Side-chain replacements in a minibinder for phosphatidylcholine transfer protein

The target is phosphatidylcholine transfer protein: MNFTDEEFEEACRELENPAISEYEFFVESAGVQIYRKYRENSGLYEYKTFGTLDGVGPAVCSQVYCDLEYRKKWDGYVNKLEQFTEGGRQGIYWRVNFPFPMSSRDYVYIRETREFDIGGQHIWVILGRSAPFDSRPPKSGVIRVDDFEQSMVITANGESGSKDGSSWFHQDYESCMQWLPSLPGEED

The starting binder is: MFQKGKLDDKIDYILEQVKKVLKKAKKVIKDLDKDDKDFIDDDDDPDAIEKVIFFLAFVKLIKFLN

Predicted structure:
């Protein structure tokens, strides 16, 4: 067990009652609403994302999010993605080659998934965060993201008909992401 | 007052990167065998996996606007 019962309970509450009072709306695209909060100590944003995926059952949403072997196949930015065990604890190593001109980044983290049935609503919760493992030290030329936090909460959206969609909440933070210095064609 | 034009260009760049991810994903989805698809329900849309992949790629890459 990598996370506490209280952490999972908190995640479930975010699905119905997201704590976004200190967040600003950032963008809405393709049924996805994104809010962000500036973190002064890092100079970066953390993100909360909400939405529905019509025609996508929660099992498909959960599986595509969680299945690392499947992600290695479809995600062209993955350089390396593997589960490993150290001292009886399972970790995940993830190295990403981001689009030019972003530097490669890697992540070492723990993850736990639980399912809940609350008030007749079935909820999938996936929690993840950076954790150090001696066998996976930082590598020269690759930016180690060591404050990664991510959560995903998924439930069925009955509004579109029987099992037609998912409602979800996603929270994400990492301190080493930087926006590209300029896009092609931008001035100064 | 927010300057829409520059943010729109950055979002367009992110969407183009997401399109590249989806192009590869469509080939992978096409090549899936039925044992790789046992999590798909008959009620799911034909493009359900693509919709999830779009979401995951978009939220991962939007952080470049940081």
């Amino acid at each position: 067990m990598n996370f506490t019962d209280e952490e999972f309970e908190e995640a479930c509450r975010e699905l119905e009652n997201p704590a976004i009072s200190e967040y600003e709306f950032f963008v809405e695209s393709a049924g996805v609403q994104i809010y962000r909060k500036y973190r002064e100590n890092s100079g970066l944003y953390e993100y909360k994302t909400f939405g529905t995926l019509d025609g996508v059952g929660p099992a498909v949403c959960s599986q595509v999010y969680c299945d690392l072997e499947y992600r290695k196949k479809w995600d062209g930015y993955v350089n390396k993605l593997e589960q490993f065990t150290e001292g009886g604890r399972q970790g995940i190593y993830w190295r990403v080659n981001f689009p030019f001109p972003m530097s490669s980044r890697d992540y070492v983290y723990i993850r736990e998934t639980r399912e809940f049935d609350i008030g007749g609503q079935h909820i999938w919760v996936i929690l993840g965060r950076s954790a150090p493992f001696d066998s996976r030290p930082p590598k020269s030329g690759v930016i180690r993201v060591d404050d990664f936090e991510q959560s995903m909460v998924i439930t069925a959206n009955g509004e579109s008909g029987s099992k037609d969609g998912s409602s979800w909440f996603h929270q994400d933070y990492e301190s080493c992401m930087q926006w590209l210095p300029s896009l092609p064609g931008e001035e100064d | 007052m927010f300057q829409k034009g520059k943010l729109d260009d950055k979002i367009d760049y992110i969407l183009e990167q997401v399109k590249k991810v989806l192009k590869k994903a469509k080939k992978v989805i096409k090549d899936l065998d039925k044992d790789d698809k046992d999590f798909i329900d008959d009620d799911d849309d034909p493009d359900a996996i693509e919709k999830v992949i779009f979401f995951l790629a978009f939220v991962k890459l939007i952080k470049f606007l940081n």

Every structure and effect described here comes from computer prediction, with no measurement of binding.

The first candidate, V52→A + F58→V, is predicted to destabilize the complex severely. In the starting binder's second helix, V52 rests against target C61 and V64, and F58 against target S29 and I34. With both side chains shortened, the binder cannot be placed reliably, perhaps because too much nonpolar surface is gone. The starting design remains the incumbent, the best so far and the basis for the next candidate.

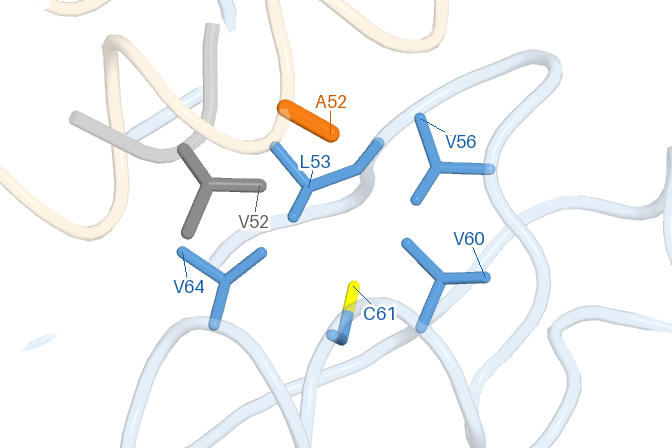
V52→A near target V56, C61 and V64, with the old side chain gray, the new one orange and target residues blue. In every panel, a dashed line is a polar contact in that particular model; the text counts only contacts that most of the models share.

D43→N + D45→N + K60→A + N66→H is expected to hurt badly. Binder K60, in the second helix, lies against target W94 and F98, hydrogen-bonds to Y107 and forms a salt bridge with E174; alanine keeps none of this. In the binder's loop, neither new asparagine holds a steady contact, and the backbone hydrogen bond to target G55 disappears. At the binder's tip, H66 still touches target Y45 but lacks the asparagine's hydrogen bonds. The losses are too widespread to blame on one replacement.

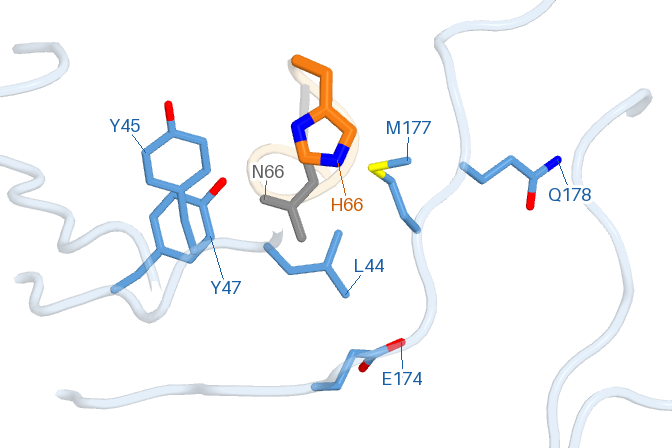
N66→H with target L44, Y45 and Y47.

With Y13→E + K60→E, the complex is predicted to be less stable. Glutamate at binder position 13, in the first helix, only grazes target L183, which the tyrosine covered. Binder E60 still meets target W94 but loses the links to Y107 and E174. Placing a negative charge where lysine paired with an acid is a plausible part of the cost.

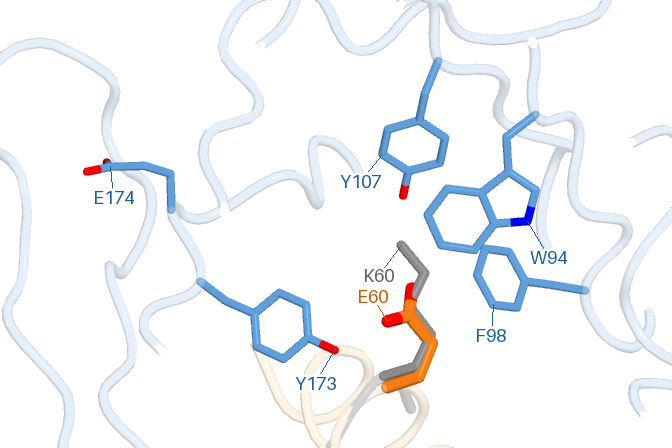
K60→E with target W94, F98, Y107 and E174.

A large destabilization is predicted for V28→E + I49→F. Binder V28, in the first helix, touches target K73 and W74, and glutamate keeps only the lysine. In the binder's second helix, the ring of F49 meets target V60 and V64 but gives up the isoleucine's contact with Y70. Both positions thus let go of a target aromatic ring, which suggests that this patch suits compact aliphatic side chains.

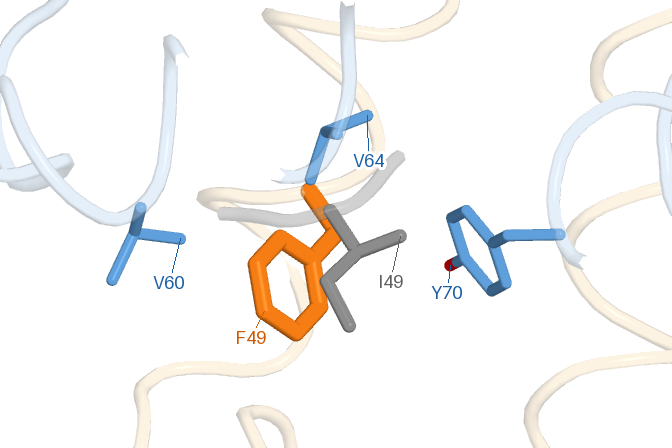
I49→F with target V60, V64 and Y70.

F64→M + N66→L is predicted to stabilize the complex. Near the end of the binder's second helix, F64 lay against target F98, P99, M102 and M177, whereas the flexible methionine settles against Y77 and F98. Binder L66 trades the asparagine's hydrogen bonds to target Y45 and Y47 for nonpolar contact with F26. The binder's tail may fit these aromatic rings better, though the share of each replacement is unknown. This candidate becomes the incumbent.

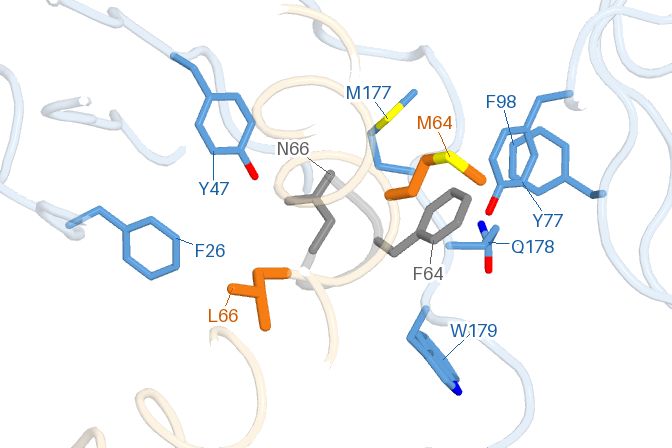
F64→M + N66→L with target F26, Y47, Y77 and F98.

K60→T + L65→F is expected to hurt. In the incumbent, binder K60 lies against target W94; the shorter threonine leaves that ring and hydrogen-bonds to R71. In the binder's tail, F65 keeps the leucine's contact with target W179 and adds P99 and L183. The broader contact there may fail to repay the loss of a long side chain at 60.

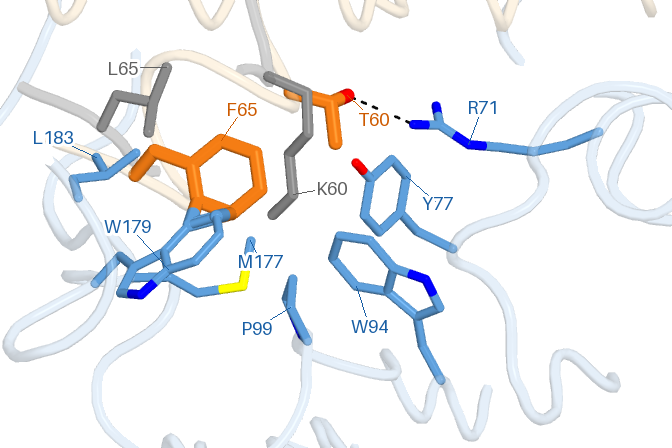
K60→T + L65→F with target R71, W94, P99, W179 and L183.

I11→L + L65→F is predicted to leave stability about the same, so the incumbent stays. Leucine in the binder's first helix touches target V27 just as isoleucine did, and binder F65 reaches target Y77 and P99 as well as W179. Since the phenylalanine is tolerated here, K60→T is the likelier source of the previous candidate's setback.

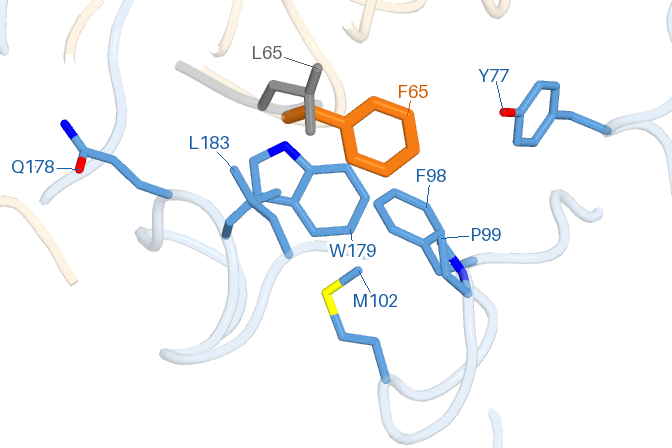
L65→F with target Y77, P99 and W179.

The pair D45→H + V59→L is predicted to destabilize the complex. Histidine in the binder's loop loses the aspartate's contact with target G55, backbone hydrogen bond included. In the second helix, binder L59 meets target T49 more fully than valine did, but binder F55 loses T49 and binder K60 leaves target W94. The larger leucine may displace its neighbors while the loop loses an anchor.

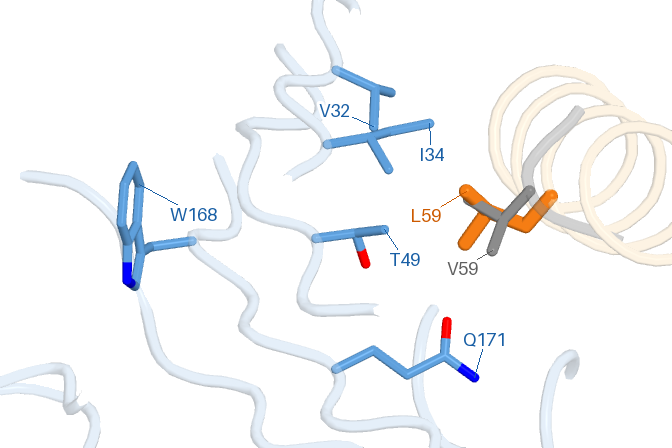
V59→L with target V32, I34, T49 and W168.

A25→K + L32→I, both in the binder's first helix, is expected to hurt. Lysine lies along target W74, which alanine only brushed. Isoleucine, however, loses the leucine's contact with target Y70, and binder V28 comes away from that ring too. Uncovering Y70 may cost more than the new tryptophan contact returns.

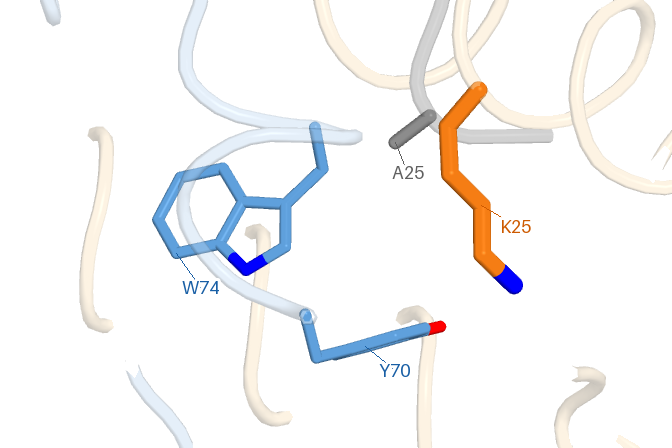
A25→K with target Y70 and W74.

For D43→N + V52→I + L56→P + L66→V, the prediction is severe destabilization, with no dependable placement of the binder. In the incumbent, binder D43 has no steady partner, while V52 meets target C61 and V64, L56 meets target V64, Y65 and W74, and L66 meets target F26. Proline is the natural suspect, since it cannot donate a backbone hydrogen bond and would disrupt the middle of the second helix, but it is not tested alone.

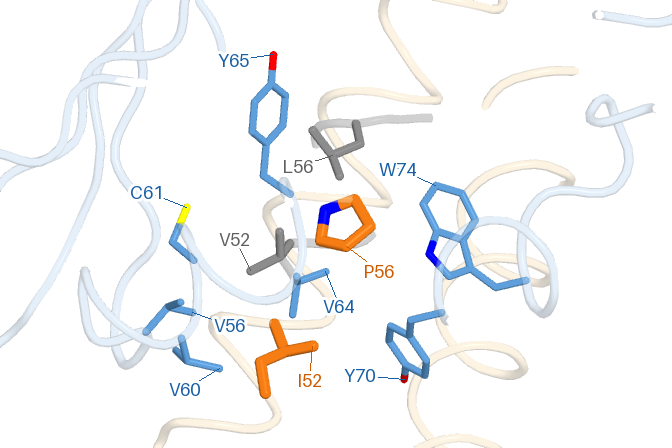
V52→I + L56→P, laid onto the earlier design's pose, with target C61, V64, Y65 and W74.

V52→H + F55→Y is expected to hurt greatly, and again no reliable arrangement of the complex emerges. Binder V52 sits against target C61 and V64, and binder F55 against target V32, T49 and M152. Both replacements bring polar groups into largely nonpolar surroundings. Smaller, larger and more polar residues at binder position 52 have now each accompanied a collapse, which hints at a close fit for valine, although each came with other changes.

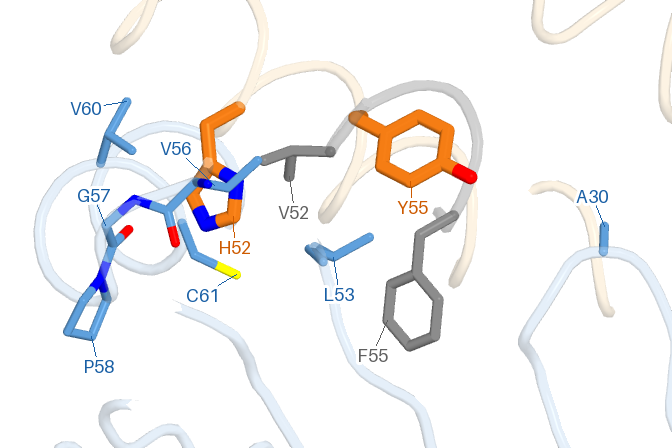
V52→H + F55→Y, laid onto the earlier design's pose, with target L53, V56, V60 and C61.

Little net change is predicted for Y13→W + D38→Y + F39→E + K60→R. In the binder's loop, Y38 goes from no steady contact to lying across target V60, Q63 and V64 and hydrogen-bonding to D67, while E39 keeps target Q63 but loses V64. Binder W13 shifts from target L180, L183 and P184 to P99. Arginine at binder position 60 preserves the contact with target W94, as a long, positive side chain might. Gains and losses may cancel, and the incumbent is retained.

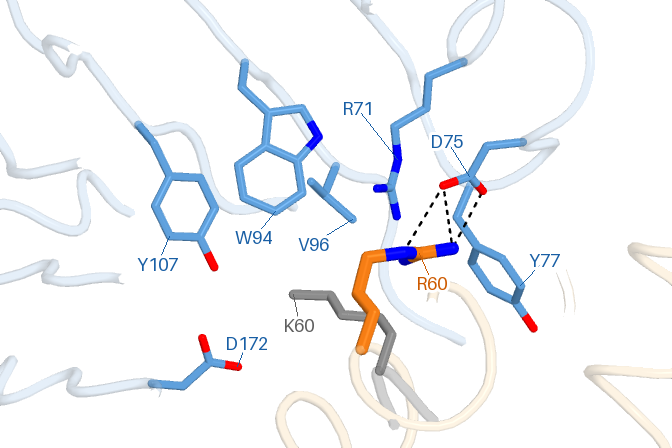
K60→R with target R71, D75 and W94.

V21→N + F39→H is predicted to destabilize the complex. Asparagine in the binder's first helix leaves target W74, instead touching Y77 and hydrogen-bonding to the backbone of G76. In the loop, histidine loses the phenylalanine's hold on target Q63 and V64 and only skims D67. The new hydrogen bond apparently does not make up for the nonpolar contact surrendered.

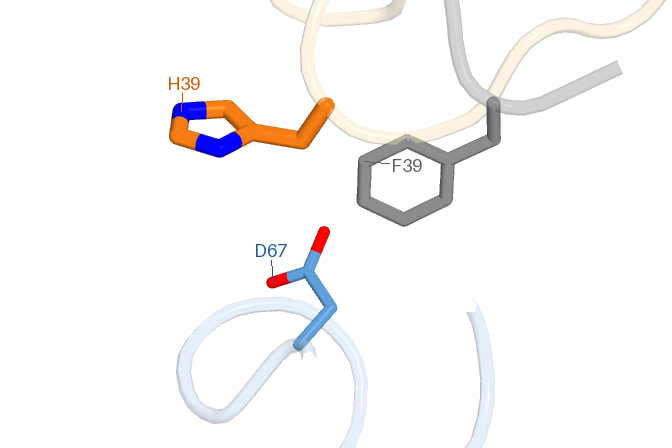
F39→H near target D67, with the old binder laid onto the new pose.

F2→M + I11→L is expected to make no real difference, and neither replacement is kept. Binder position 2 has no steady contact with either side chain, and leucine at 11 again takes over the isoleucine's contact with target V27.

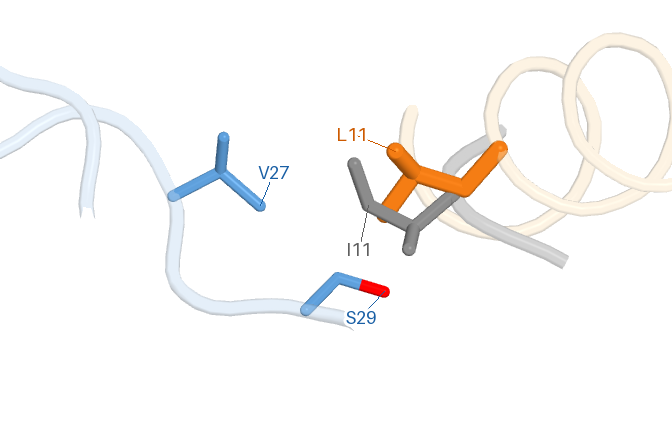
I11→L with target V27 and S29.

A steep loss of stability is predicted for I40→V + D44→E + D45→E + I53→Q. None of the three new loop residues holds the target steadily, and the binder's hydrogen bonds to the backbone of target G55 and G57 vanish. Glutamate keeps the charge of aspartate, so the loop seems to depend on geometry more than charge. In the second helix, binder Q53 hydrogen-bonds to target Y70 and still touches W74, but puts a polar amide where isoleucine lay against both rings.

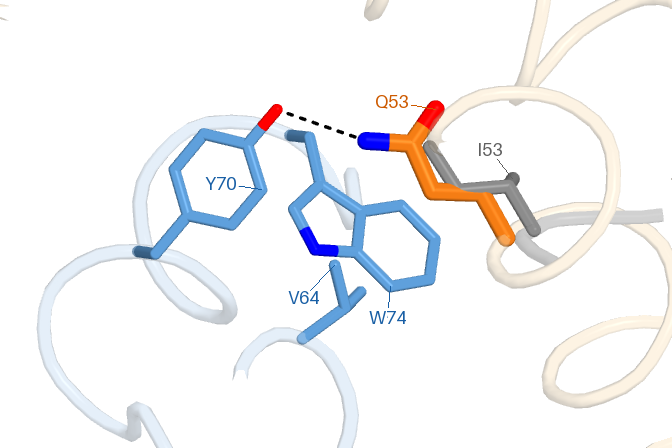
I53→Q with target V64, Y70 and W74.

V21→L + I53→V + L56→I + L65→F is expected to help. Binder L21 extends beyond target W74 to D75 and Y77. In the second helix, V53 keeps target Y70 and W74, and I56 keeps target V64, Y65 and W74. Binder F65 spreads over target Y77, P99, W179 and L183. Binder K24 and A25 also close in on target W74, and the backbone of A25 hydrogen-bonds to target Y70. A snugger fit around these rings is a reasonable explanation, though no single replacement can be credited. All four pass into the new incumbent.

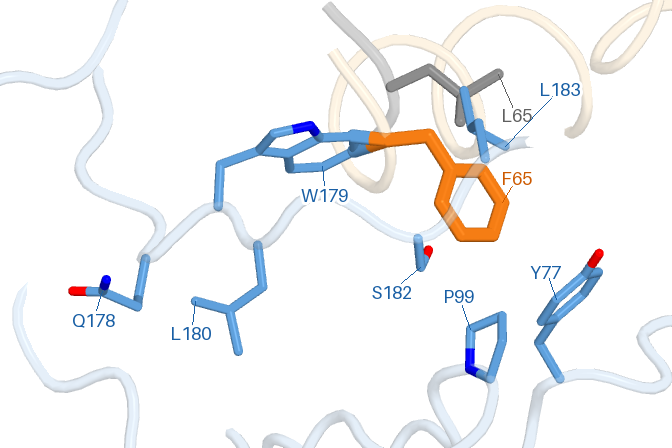
L65→F with target Y77, P99, W179 and L183.

A25→D + K51→Q + F54→M + F58→R is predicted to destabilize the complex greatly. Binder D25 loses target Y70 and W74, Q51 loses the hydrogen bond to the backbone of target D54, and M54 leaves target A30. Binder R58 hydrogen-bonds to target S29 but abandons V32 and I34, a greasy strand surface poorly suited to a charge. The binder shifts, and its first helix comes away from target F26 and V27.

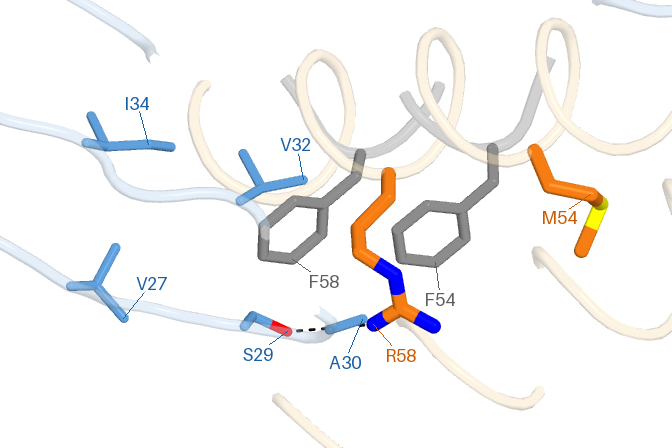
F54→M + F58→R with target S29, A30, V32 and I34.

I62→V + K63→I, late in the binder's second helix, is expected to be roughly neutral. Valine keeps target F26 and I34 and adds V27, while isoleucine keeps target Y47 and adds Y173. Elsewhere, binder L32 loses target Y70 and binder F39 loses target V60, which may offset the additions. The incumbent stands.

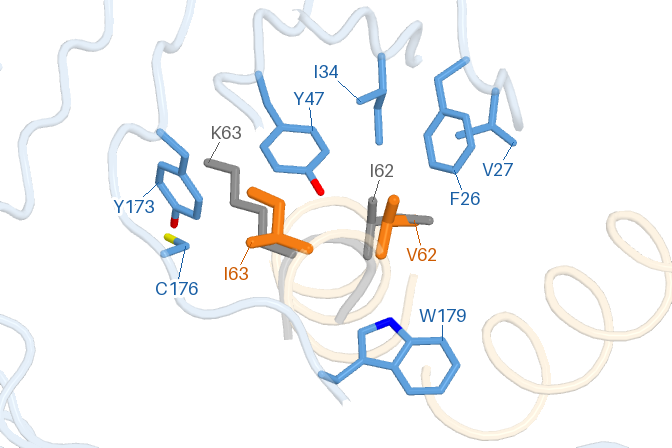
I62→V + K63→I with target F26, V27, I34, Y47 and Y173.

The best design overall carries V21→L + I53→V + L56→I + F64→M + L65→F + N66→L. It is predicted, with a confidently modelled interface, to form a more stable complex than the starting binder: MFQKGKLDDKIDYILEQVKKLLKKAKKVIKDLDKDDKDFIDDDDDPDAIEKVVFFIAFVKLIKMFL

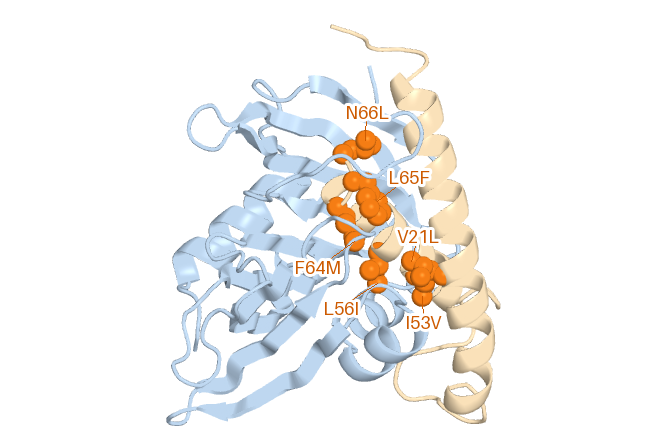
The whole final complex, with the target pale blue, the binder pale orange and side chains that differ from the start as orange spheres.

For this target, the predictions favor a largely nonpolar second helix at the center of the interface: valine at binder position 52 against target C61 and V64, aliphatic residues at 49, 53 and 56 around target V64, Y70 and W74, and phenylalanines at 55 and 58 on the target's strands. From the first helix, they favor nonpolar residues at 21, 25, 28 and 32 along target Y70, W74 and Y77. A hydrophobic tail, with M64, F65 and L66, suits target F26, Y77, F98 and W179.

The polar features they favor are a long, positive side chain at binder position 60, beside target W94 and D75, and the binder's D44 and D45, which hold the loop to the backbone of target G57 and G55. Binder positions 2, 11, 62 and 63 appear more tolerant. Because replacements came in groups, these preferences are inferences, but the predictions weigh against proline within the second helix, polar or charged groups on the nonpolar patches, and new hydrogen bonds bought at the cost of close nonpolar contact.